# Fitting a minibinder to a Sel1 repeat protein

A lone tyrosine is the only aromatic residue in this site on a Sel1 repeat-containing protein from Burkholderiales. It sits in a loop beside a helical surface of alanines, leucines and isoleucines, mixed with polar and acidic residues.

Target sequence: MTYRQAAEAAHLLCCSEDIEIAQLGMSIATDLAEQGCYLAKLTLVYVYSRGGPTSVDKKLAMKWAQSAKEMHGCLSDAADLYDAGLRCMWDEFFQSTRDEALELWLQAAALGNGEALYAYCDATRHADRPVDWSAKLERAAELGSMQAMVELSEQPHVRGTSKELLWLRAAVALGSLRAKELLQGLLH

Starting minibinder, 63 residues: MSFMSQELFIELAPKLKEYKKSNSDKSTEDIFELASLLKKIMNSDDEEEVEELAEEFEKILKK

A model of the two together, with the target as the first chain:
Amino acid sequence: MTYRQAAEAAHLLCCSEDIEIAQLGMSIATDLAEQGCYLAKLTLVYVYSRGGPTSVDKKLAMKWAQSAKEMHGCLSDAADLYDAGLRCMWDEFFQSTRDEALELWLQAAALGNGEALYAYCDATRHADRPVDWSAKLERAAELGSMQAMVELSEQPHVRGTSKELLWLRAAVALGSLRAKELLQGLLH
Amino acid sequence: MSFMSQELFIELAPKLKEYKKSNSDKSTEDIFELASLLKKIMNSDDEEEVEELAEEFEKILKK
């Protein structure tokens, strides 16, 4: 059982400047994490590593990171797999390798997560030929990666064509502020 | 996310706090549902949807 939207709300509450609301978020995140919600465990790593609702406690941050990492072999949600890759790549509390992050992103991409495909391709960019990279970038954009859409719009063979606007409008529709700035510059 | 949804999130979060505090023995499922409704409100650009979600939130608070 997963309460992903509840976990997202708990994280937002944890970021409140009102300490009592932040403590509410902490309480909800703790309850969710104890029931096996992956995203809530990530919130507890964040809170204990940086403080806010509670004092910084790096031992507890490490404990929750280990608890989250134990789930990496059984995650089935593409968003959780993408987040797990991010934590393996950049969160020192996870004590993980680049290869572990890449494997999690490939699993997320196989489930249709475009941002995971983009992250994988970006991390392995130097190993690819330019034509292979371009094809992967297009596929990531087709799977909904805003970053891939923006990067495609900047390609030399796309700039100045109708495809430039097409990709930028798609990224704006998904909420890309960068694409919105680029699009406004082109229309004026 | 609109400024209206953000203002409603700020208004409703204290009510969830008081609900959780007042019902320490309450099912965590109701707490999770209330939290999920807050996130759905934050994600919505539709004023009618936001009103319906807020009404559902208040309904759970009163049971």
């Amino acid at each position: 059982m997963t309460y992903r939207q509840a976990a997202e709300a708990a994280h937002l509450l944890c970021c409140s400047e009102d300490i009592e609301i932040a403590q509410l978020g902490m309480s909800i995140a703790t309850d969710l994490a104890e029931q096996g919600c992956y995203l809530a465990k990530l919130t507890l790593v964040y809170v204990y590593s940086r403080g806010g609702p509670t004092s910084v406690d790096k031992k507890l941050a490490m404990k929750w990171a280990q608890s989250a990492k134990e789930m990496h072999g059984c995650l089935s949600d593409a968003a959780d797999l993408y987040d797990a890759g991010l934590r393996c790549m950049w969160d020192e509390f996870f004590q993980s390798t680049r290869d572990e992050a890449l494997e999690l992103w490939l699993q997320a991409a196989a489930l249709g997560n475009g941002e995971a495909l983009y992250a994988y391709c970006d991390a392995t960019r130097h190993a690819d030929r330019p034509v292979d990279w371009s094809a992967k970038l297009e596929r990531a954009a087709e799977l909904g990666s805003m970053q891939a859409m923006v990067e495609l719009s900047e390609q030399p063979h796309v700039r100045g064509t109708s495809k430039e606007l097409l990709w930028l409008r798609a990224a704006v529709a998904l909420g890309s502020l960068r694409a919105k700035e680029l699009l406004q510059g082109l229309l004026h | 996310m609109s400024f209206m949804s953000q203002e409603l999130f700020i208004e409703l979060a204290p009510k969830l706090k008081e609900y959780k505090k007042s019902n320490s023995d309450k099912s965590t499922e109701d707490i999770f549902e209330l939290a999920s409704l807050l996130k759905k409100i934050m994600n919505s650009d539709d004023e009618e949807e936001v009103e319906e979600l807020a009404e559902e939130f208040e309904k759970i608070l009163k049971k």

All structures and binding effects here are inferred by computation, and none is measured.

At the start, the binder's helix 1 sets F9 against target L13, A13 and P14 against target I21, and L16 against target L24. Binder K17 and K20 form salt bridges with target E20 and D31, respectively. Helix 2 runs past target Q35, I28, Y3, A6 and Q5. Each step makes its substitutions in the best design so far.

## The contact face of helix 2

Step 1. The F32→E/S36→T variant shows greatly reduced predicted binding. Binder F32 had rested among target Y3, D31, L32 and Q35, while binder S36 hydrogen-bonded to the backbone of target A6. The variant has no reliable docked arrangement. Glutamate near target D31 could be repelled, and threonine's extra methyl could disturb the hydrogen bond, but the effects cannot be separated.

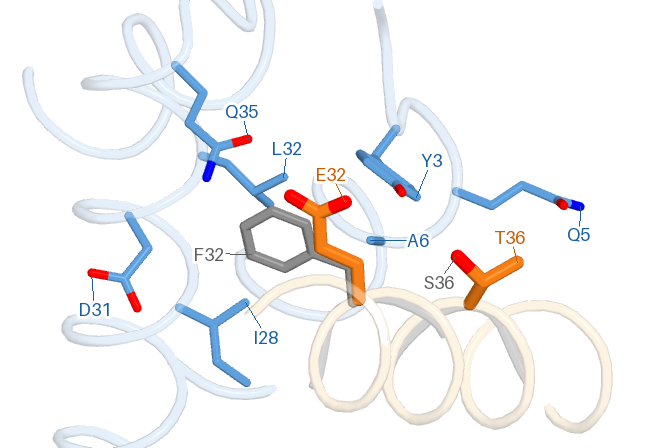
F32→E/S36→T overlaid on the earlier pose near target Y3, A6 and D31, with old side chains gray, new ones orange and target residues blue. Dashes in these pictures mark polar contacts in a single prediction; only those that persist from model to model count as bonds in the text.

Step 2. The thing to know about A35→Y/K39→S is that it is predicted to weaken the interaction severely. Binder A35 had touched target A6, and binder K39 had lain along target Q5 and E8. The complex is now uncertain. Tyrosine may be too large for a spot where alanines meet, while serine gives up most of lysine's reach.

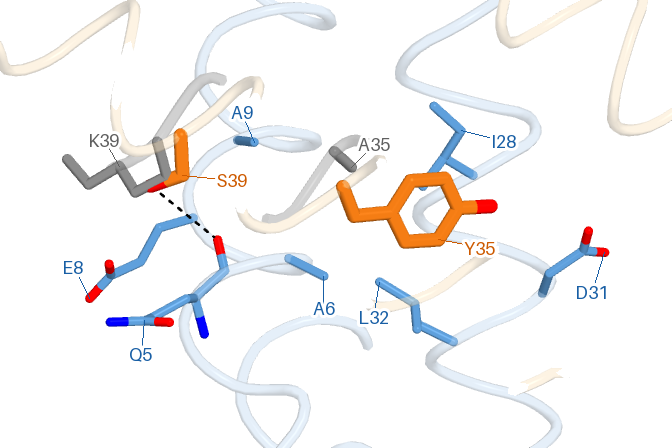
A35→Y/K39→S with target Q5, A6, E8 and A9.

Step 3. Between the starting design and the K39→I/N43→G variant, neither is the clearly better predicted binder. Binder I39 keeps lysine's contacts with target Q5 and E8 and adds target A9, and binder F9 picks up target L12. Glycine loses only asparagine's glancing contact with target Q5. Position 39 apparently can do without a positive charge, but the pair is not kept.

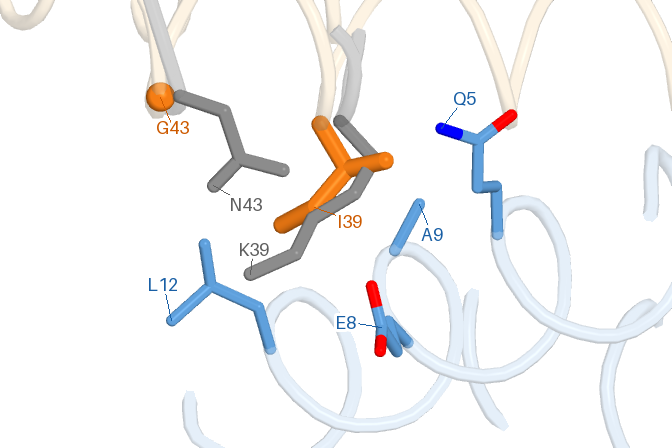
K39→I/N43→G with target Q5, E8, A9 and L12.

Step 4. After F32→L, the binder is expected to bind far more loosely. This substitution alone leaves it without a dependable position on the target. Leucine is still hydrophobic, so the patch formed by target Y3, D31, L32 and Q35 seems to need something more specific, probably the size and flat shape of the phenyl ring.

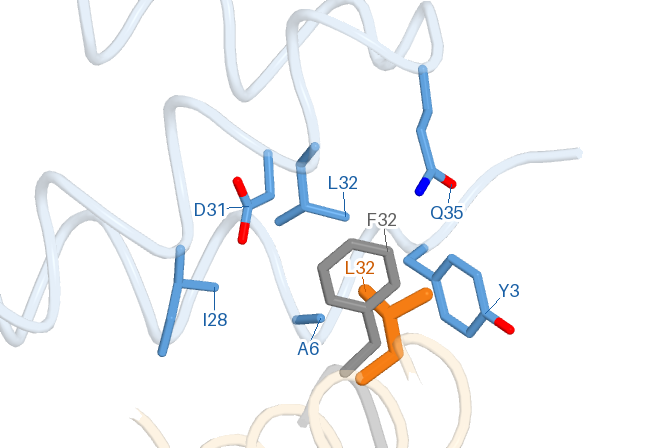
F32→L overlaid on the earlier pose, with target Y3, D31, L32 and Q35.

## The nonpolar contacts of both helices

Step 5. When F9→P/I31→V is introduced, modelled binding is greatly weakened. Binder F9 had covered target L13, and binder I31 had met target I28; the variant cannot be placed with confidence. Proline removes the aromatic ring and a backbone hydrogen-bond donor from helix 1, and valine shortens the side chain on helix 2. Either could loosen the fit.

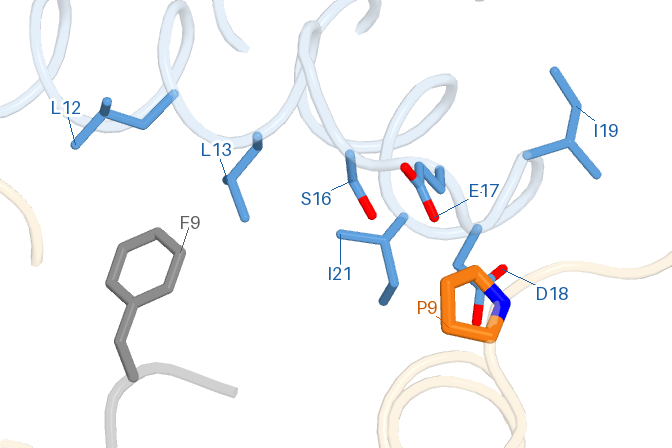
F9→P overlaid on the earlier pose, with target L12, L13 and I21.

Step 6. The F9→Y/K39→I variant shows much poorer computed binding. No trustworthy structure remains to show binder position 9 on target L13, or position 39 on target Q5 and E8. Since K39→I is tolerated in step 3, suspicion falls on tyrosine, whose hydroxyl may be costly to bury against leucine. It is not tested alone, however.

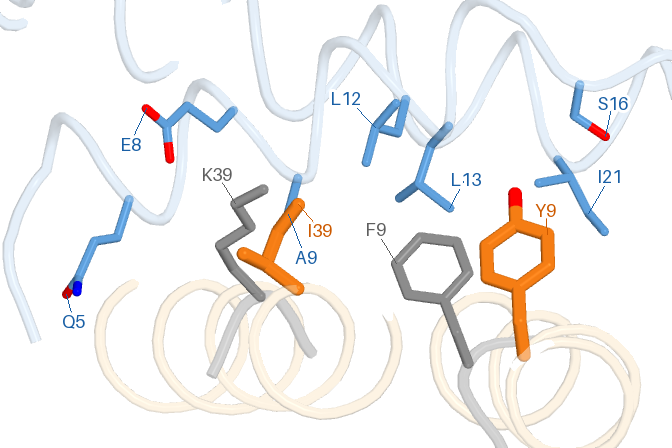
F9→Y/K39→I with target Q5, E8, L12 and L13.

Step 7. T28→K/A35→Y is predicted to weaken the interaction sharply. Binder T28 had hydrogen-bonded to target Q35, and binder A35 had sat against target A6. The variant finds no convincing placement. Tyrosine at 35 again accompanies a large loss, which fits crowding, although removing the threonine hydroxyl may also contribute.

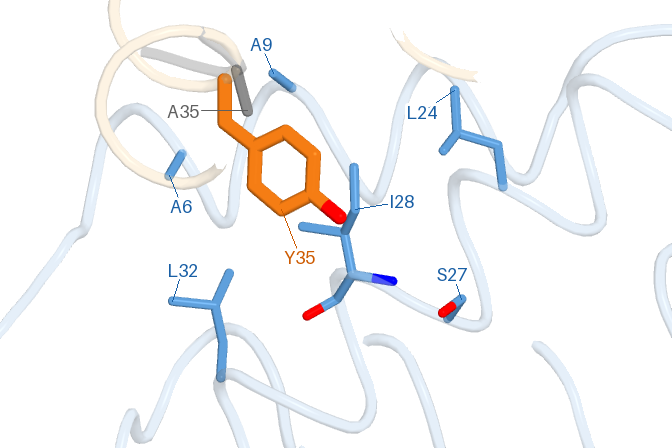
A35→Y overlaid on the earlier pose, with target A6, A9, I28 and L32.

Step 8. Of the starting design and the I31→V/A35→I variant, the better predicted binder is the starting design, by far. The side chain facing target I28 shrinks while the one facing target A6 grows, and the docking becomes unreliable. Both remain hydrophobic, which suggests that where the bulk sits matters.

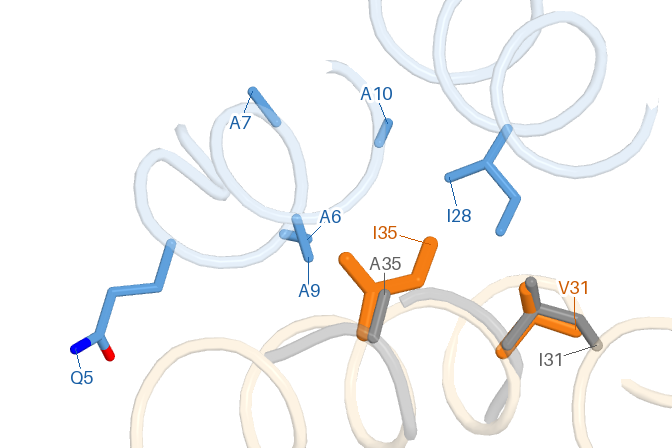
I31→V/A35→I overlaid on the earlier pose, with target A6, A9 and I28.

Step 9. After I31→M/A35→R, the binder is expected to hold more loosely. The drop is less severe than in step 8, but the former contacts with target I28 and A6 again give way to an uncertain complex. Flexible methionine and arginine might escape some crowding, though arginine still brings bulk and charge to a tight nonpolar spot.

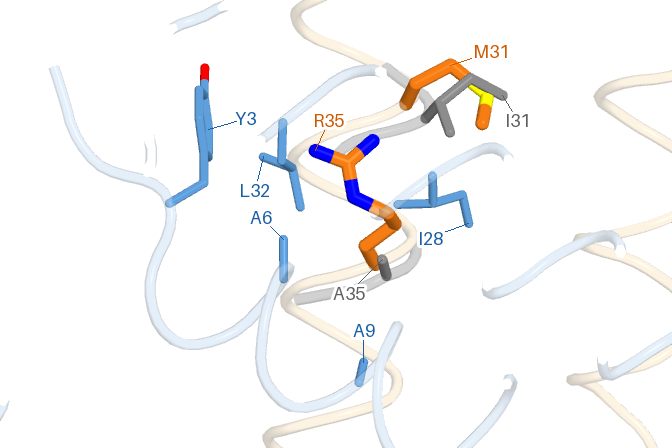
I31→M/A35→R overlaid on the earlier pose, with target A6, A9 and I28.

Step 10. With I31→T/F32→Y introduced, predicted binding falls steeply. Each substitution brings a hydroxyl to a formerly nonpolar side chain, one facing target I28 and the other the patch around target Y3 and L32. Burying hydroxyls without partners is a plausible cost, but there is no firm structure to confirm it.

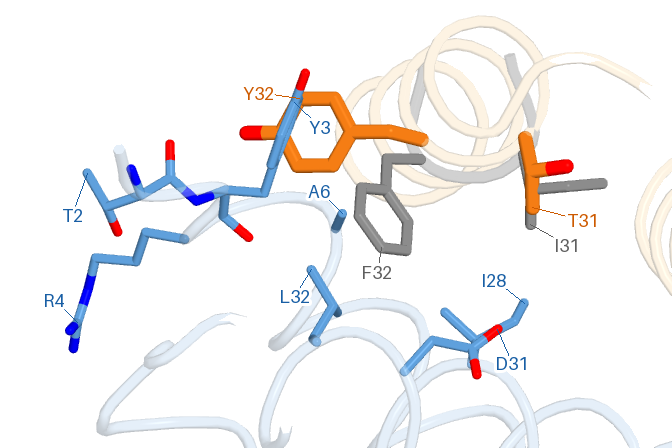
I31→T/F32→Y overlaid on the earlier pose, with target Y3, I28, D31 and L32.

## Around target Y3 and Q5

Step 11. The F32→L/K40→Q variant shows heavily reduced binding in the prediction. Binder F32 had adjoined target Y3, and binder K40 had touched target Q5; the variant's placement is unresolved. F32→L causes a large loss by itself in step 4, so this says little about glutamine at 40.

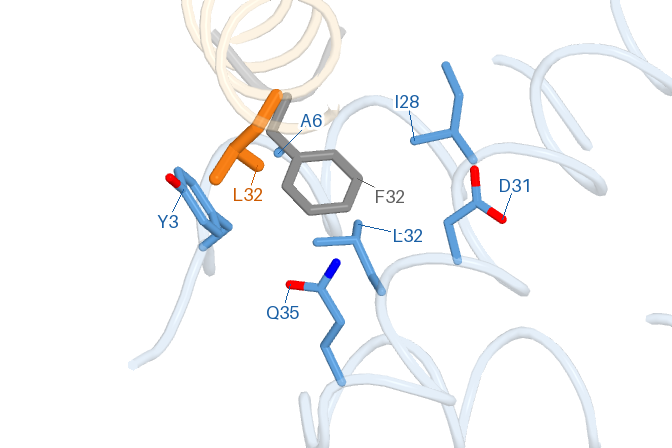
F32→L overlaid on the earlier pose, with target Y3, I28, L32 and Q35.

Step 12. The thing to know about K40→M is that it strengthens the predicted interaction. Methionine lies against target Q5 just as lysine did, so the contacts alone do not explain the gain. An uncharged chain may be easier to shield from water there. K40→M is carried forward.

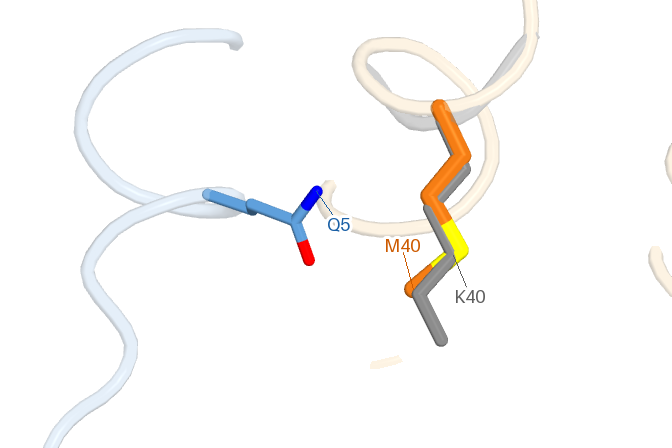
K40→M beside target Q5.

## Along the target helix from E20 to Q35

Step 13. Of the best design so far and its L16→I/T28→M variant, the former is predicted to bind much better. Binder L16 had leaned on target L24, and binder T28 had hydrogen-bonded to target Q35. Isoleucine branches closer to the backbone and methionine lacks the hydroxyl, but without a credible bound structure the cause remains open.

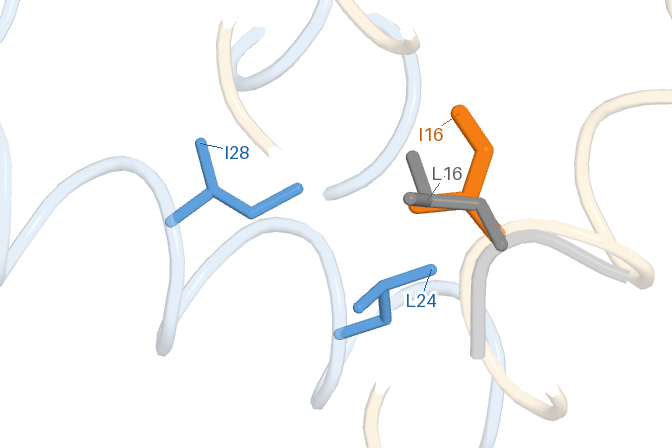
L16→I with target L24 and I28.

Step 14. After I10→K/L16→I, the binder is expected to bind tighter. Binder position 10 has no lasting target contact before or after, and I16 takes over leucine's contact with target L24. Elsewhere, binder F9, K39 and M42 gain contact with target L12, while binder K20 loses its salt bridge to target D31 and binder T28 its hydrogen bond to target Q35.

The binder may be settling toward target L12, trading polar links for nonpolar packing. Neither substitution can take sole credit, but L16→I is evidently not harmful in every setting. Both are kept alongside K40→M.

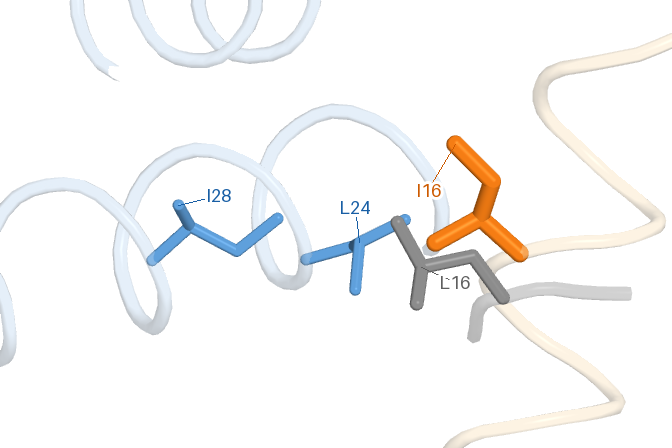
L16→I beside target L24 and I28.

Step 15. When F32→K/E33→D goes into the best design so far, computed binding is drastically weakened. Binder F32 had nestled among target Y3, I28, D31, L32 and Q35, whereas binder E33 had no stable contact. No well-defined complex results. Losing the ring is the likelier cause, even with target D31 nearby to attract lysine, though aspartate is also a poorer helix former than glutamate.

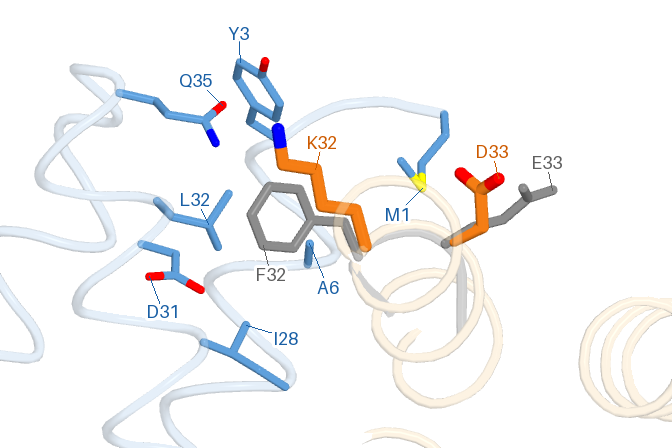
F32→K/E33→D overlaid on the earlier pose, with target Y3, I28, D31 and L32.

Step 16. The F9→W/K17→W variant shows far weaker predicted binding. Binder W9 retains the contacts with target L12 and L13. Binder K17 had touched target E20 and I21, forming a salt bridge with E20, but W17 turns to target L24 and S27. Binder K20 regains its bridge to target D31 without rescuing the design. The lost charge pair, the added bulk or both could be responsible.

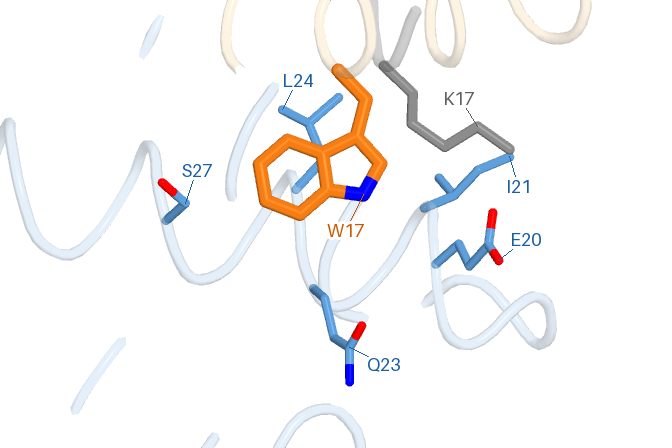
K17→W with target E20, I21, L24 and S27.

## The polar edges of the site

Step 17. P14→Y/K39→Y is predicted to strengthen the interaction. Where proline touched only target I21, binder Y14 also reaches target D18 and E20 and hydrogen-bonds to D18. Binder Y39 covers target Q5, E8 and A9, where lysine had met E8, A9 and L12. Binder K10 replaces K17 against target I21, and binder M42 leaves target L12.

Tyrosine plausibly suits these edges because its ring can pack while its hydroxyl stays near polar groups or water. Removing proline may also steady helix 1. The contributions are not isolated, and both substitutions are carried forward.

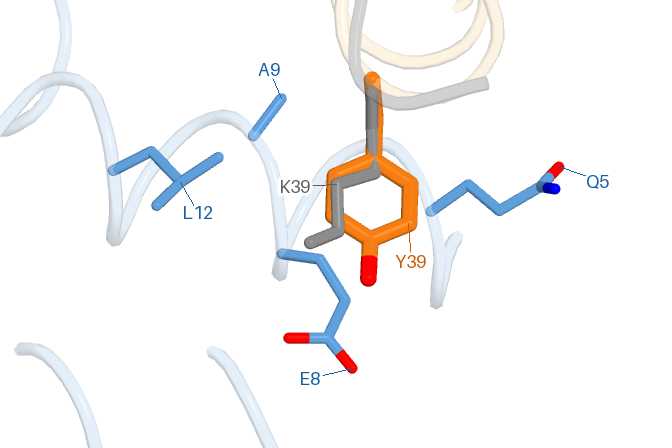
K39→Y with target Q5, E8, A9 and L12.

Step 18. Between the best design so far and its T28→M/Y39→F variant, neither has a clear edge in predicted binding. Binder M28 rests on target D31, which threonine only grazed, and binder F39 keeps the contacts with target Q5, E8 and A9. Unless opposing effects cancel, the hydroxyl at 39 is dispensable. The pair is not kept. Both substitutions from step 13 have now been tolerated separately in other settings, so that loss probably depends on their combination or background.

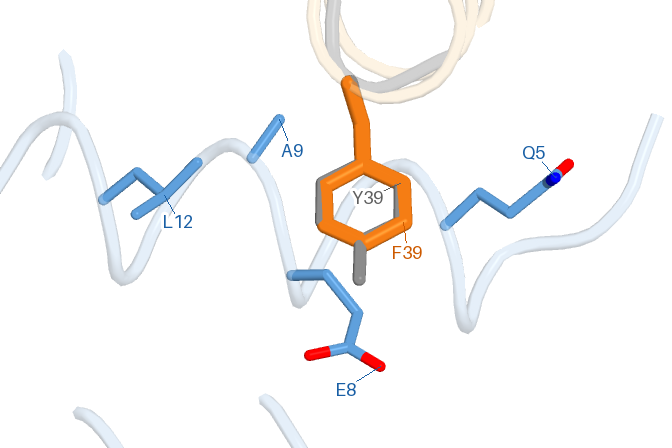
Y39→F with target Q5, E8, A9 and L12.

## The whole interface

The best design overall comes from step 17. It carries I10→K/P14→Y/L16→I/K39→Y/K40→M, has a confidently modelled interface, and is predicted to bind far better than the start.

Final sequence: MSFMSQELFKELAYKIKEYKKSNSDKSTEDIFELASLLYMIMNSDDEEEVEELAEEFEKILKK

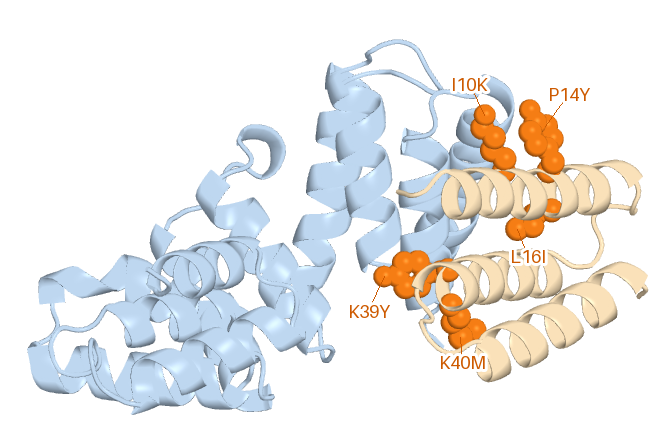
The final complex, with the target pale blue, the binder pale orange and side chains that differ from the start as orange spheres.

The predictions favor a closely fitted nonpolar core. The clearest preference is phenylalanine at binder position 32, against target Y3, I28, D31, L32 and Q35, where even leucine is a poor replacement. Paired substitutions also support keeping binder F9 on target L12, L13 and I21, binder I31 on target I28, and a small alanine at binder position 35 opposite target A6. Binder A13 and I16 complete this surface at target I21 and L24.

Around that core, the predictions favor methionine over lysine at binder position 40, beside target Q5. They also favor tyrosine at 14, reaching target D18, together with an aromatic ring at 39 over target Q5, E8 and A9. The favored design retains the salt bridge from binder K17 to target E20 and the hydrogen bond from binder S36 to the backbone of target A6.

The changes to avoid, going by the predictions, are replacing binder F32, enlarging A35, shortening I31, putting hydroxyls, charges or proline into the core, and installing tryptophans at 9 and 17 together. Most of these warnings rest on paired substitutions, so they are firmer for the pairs than for any one residue.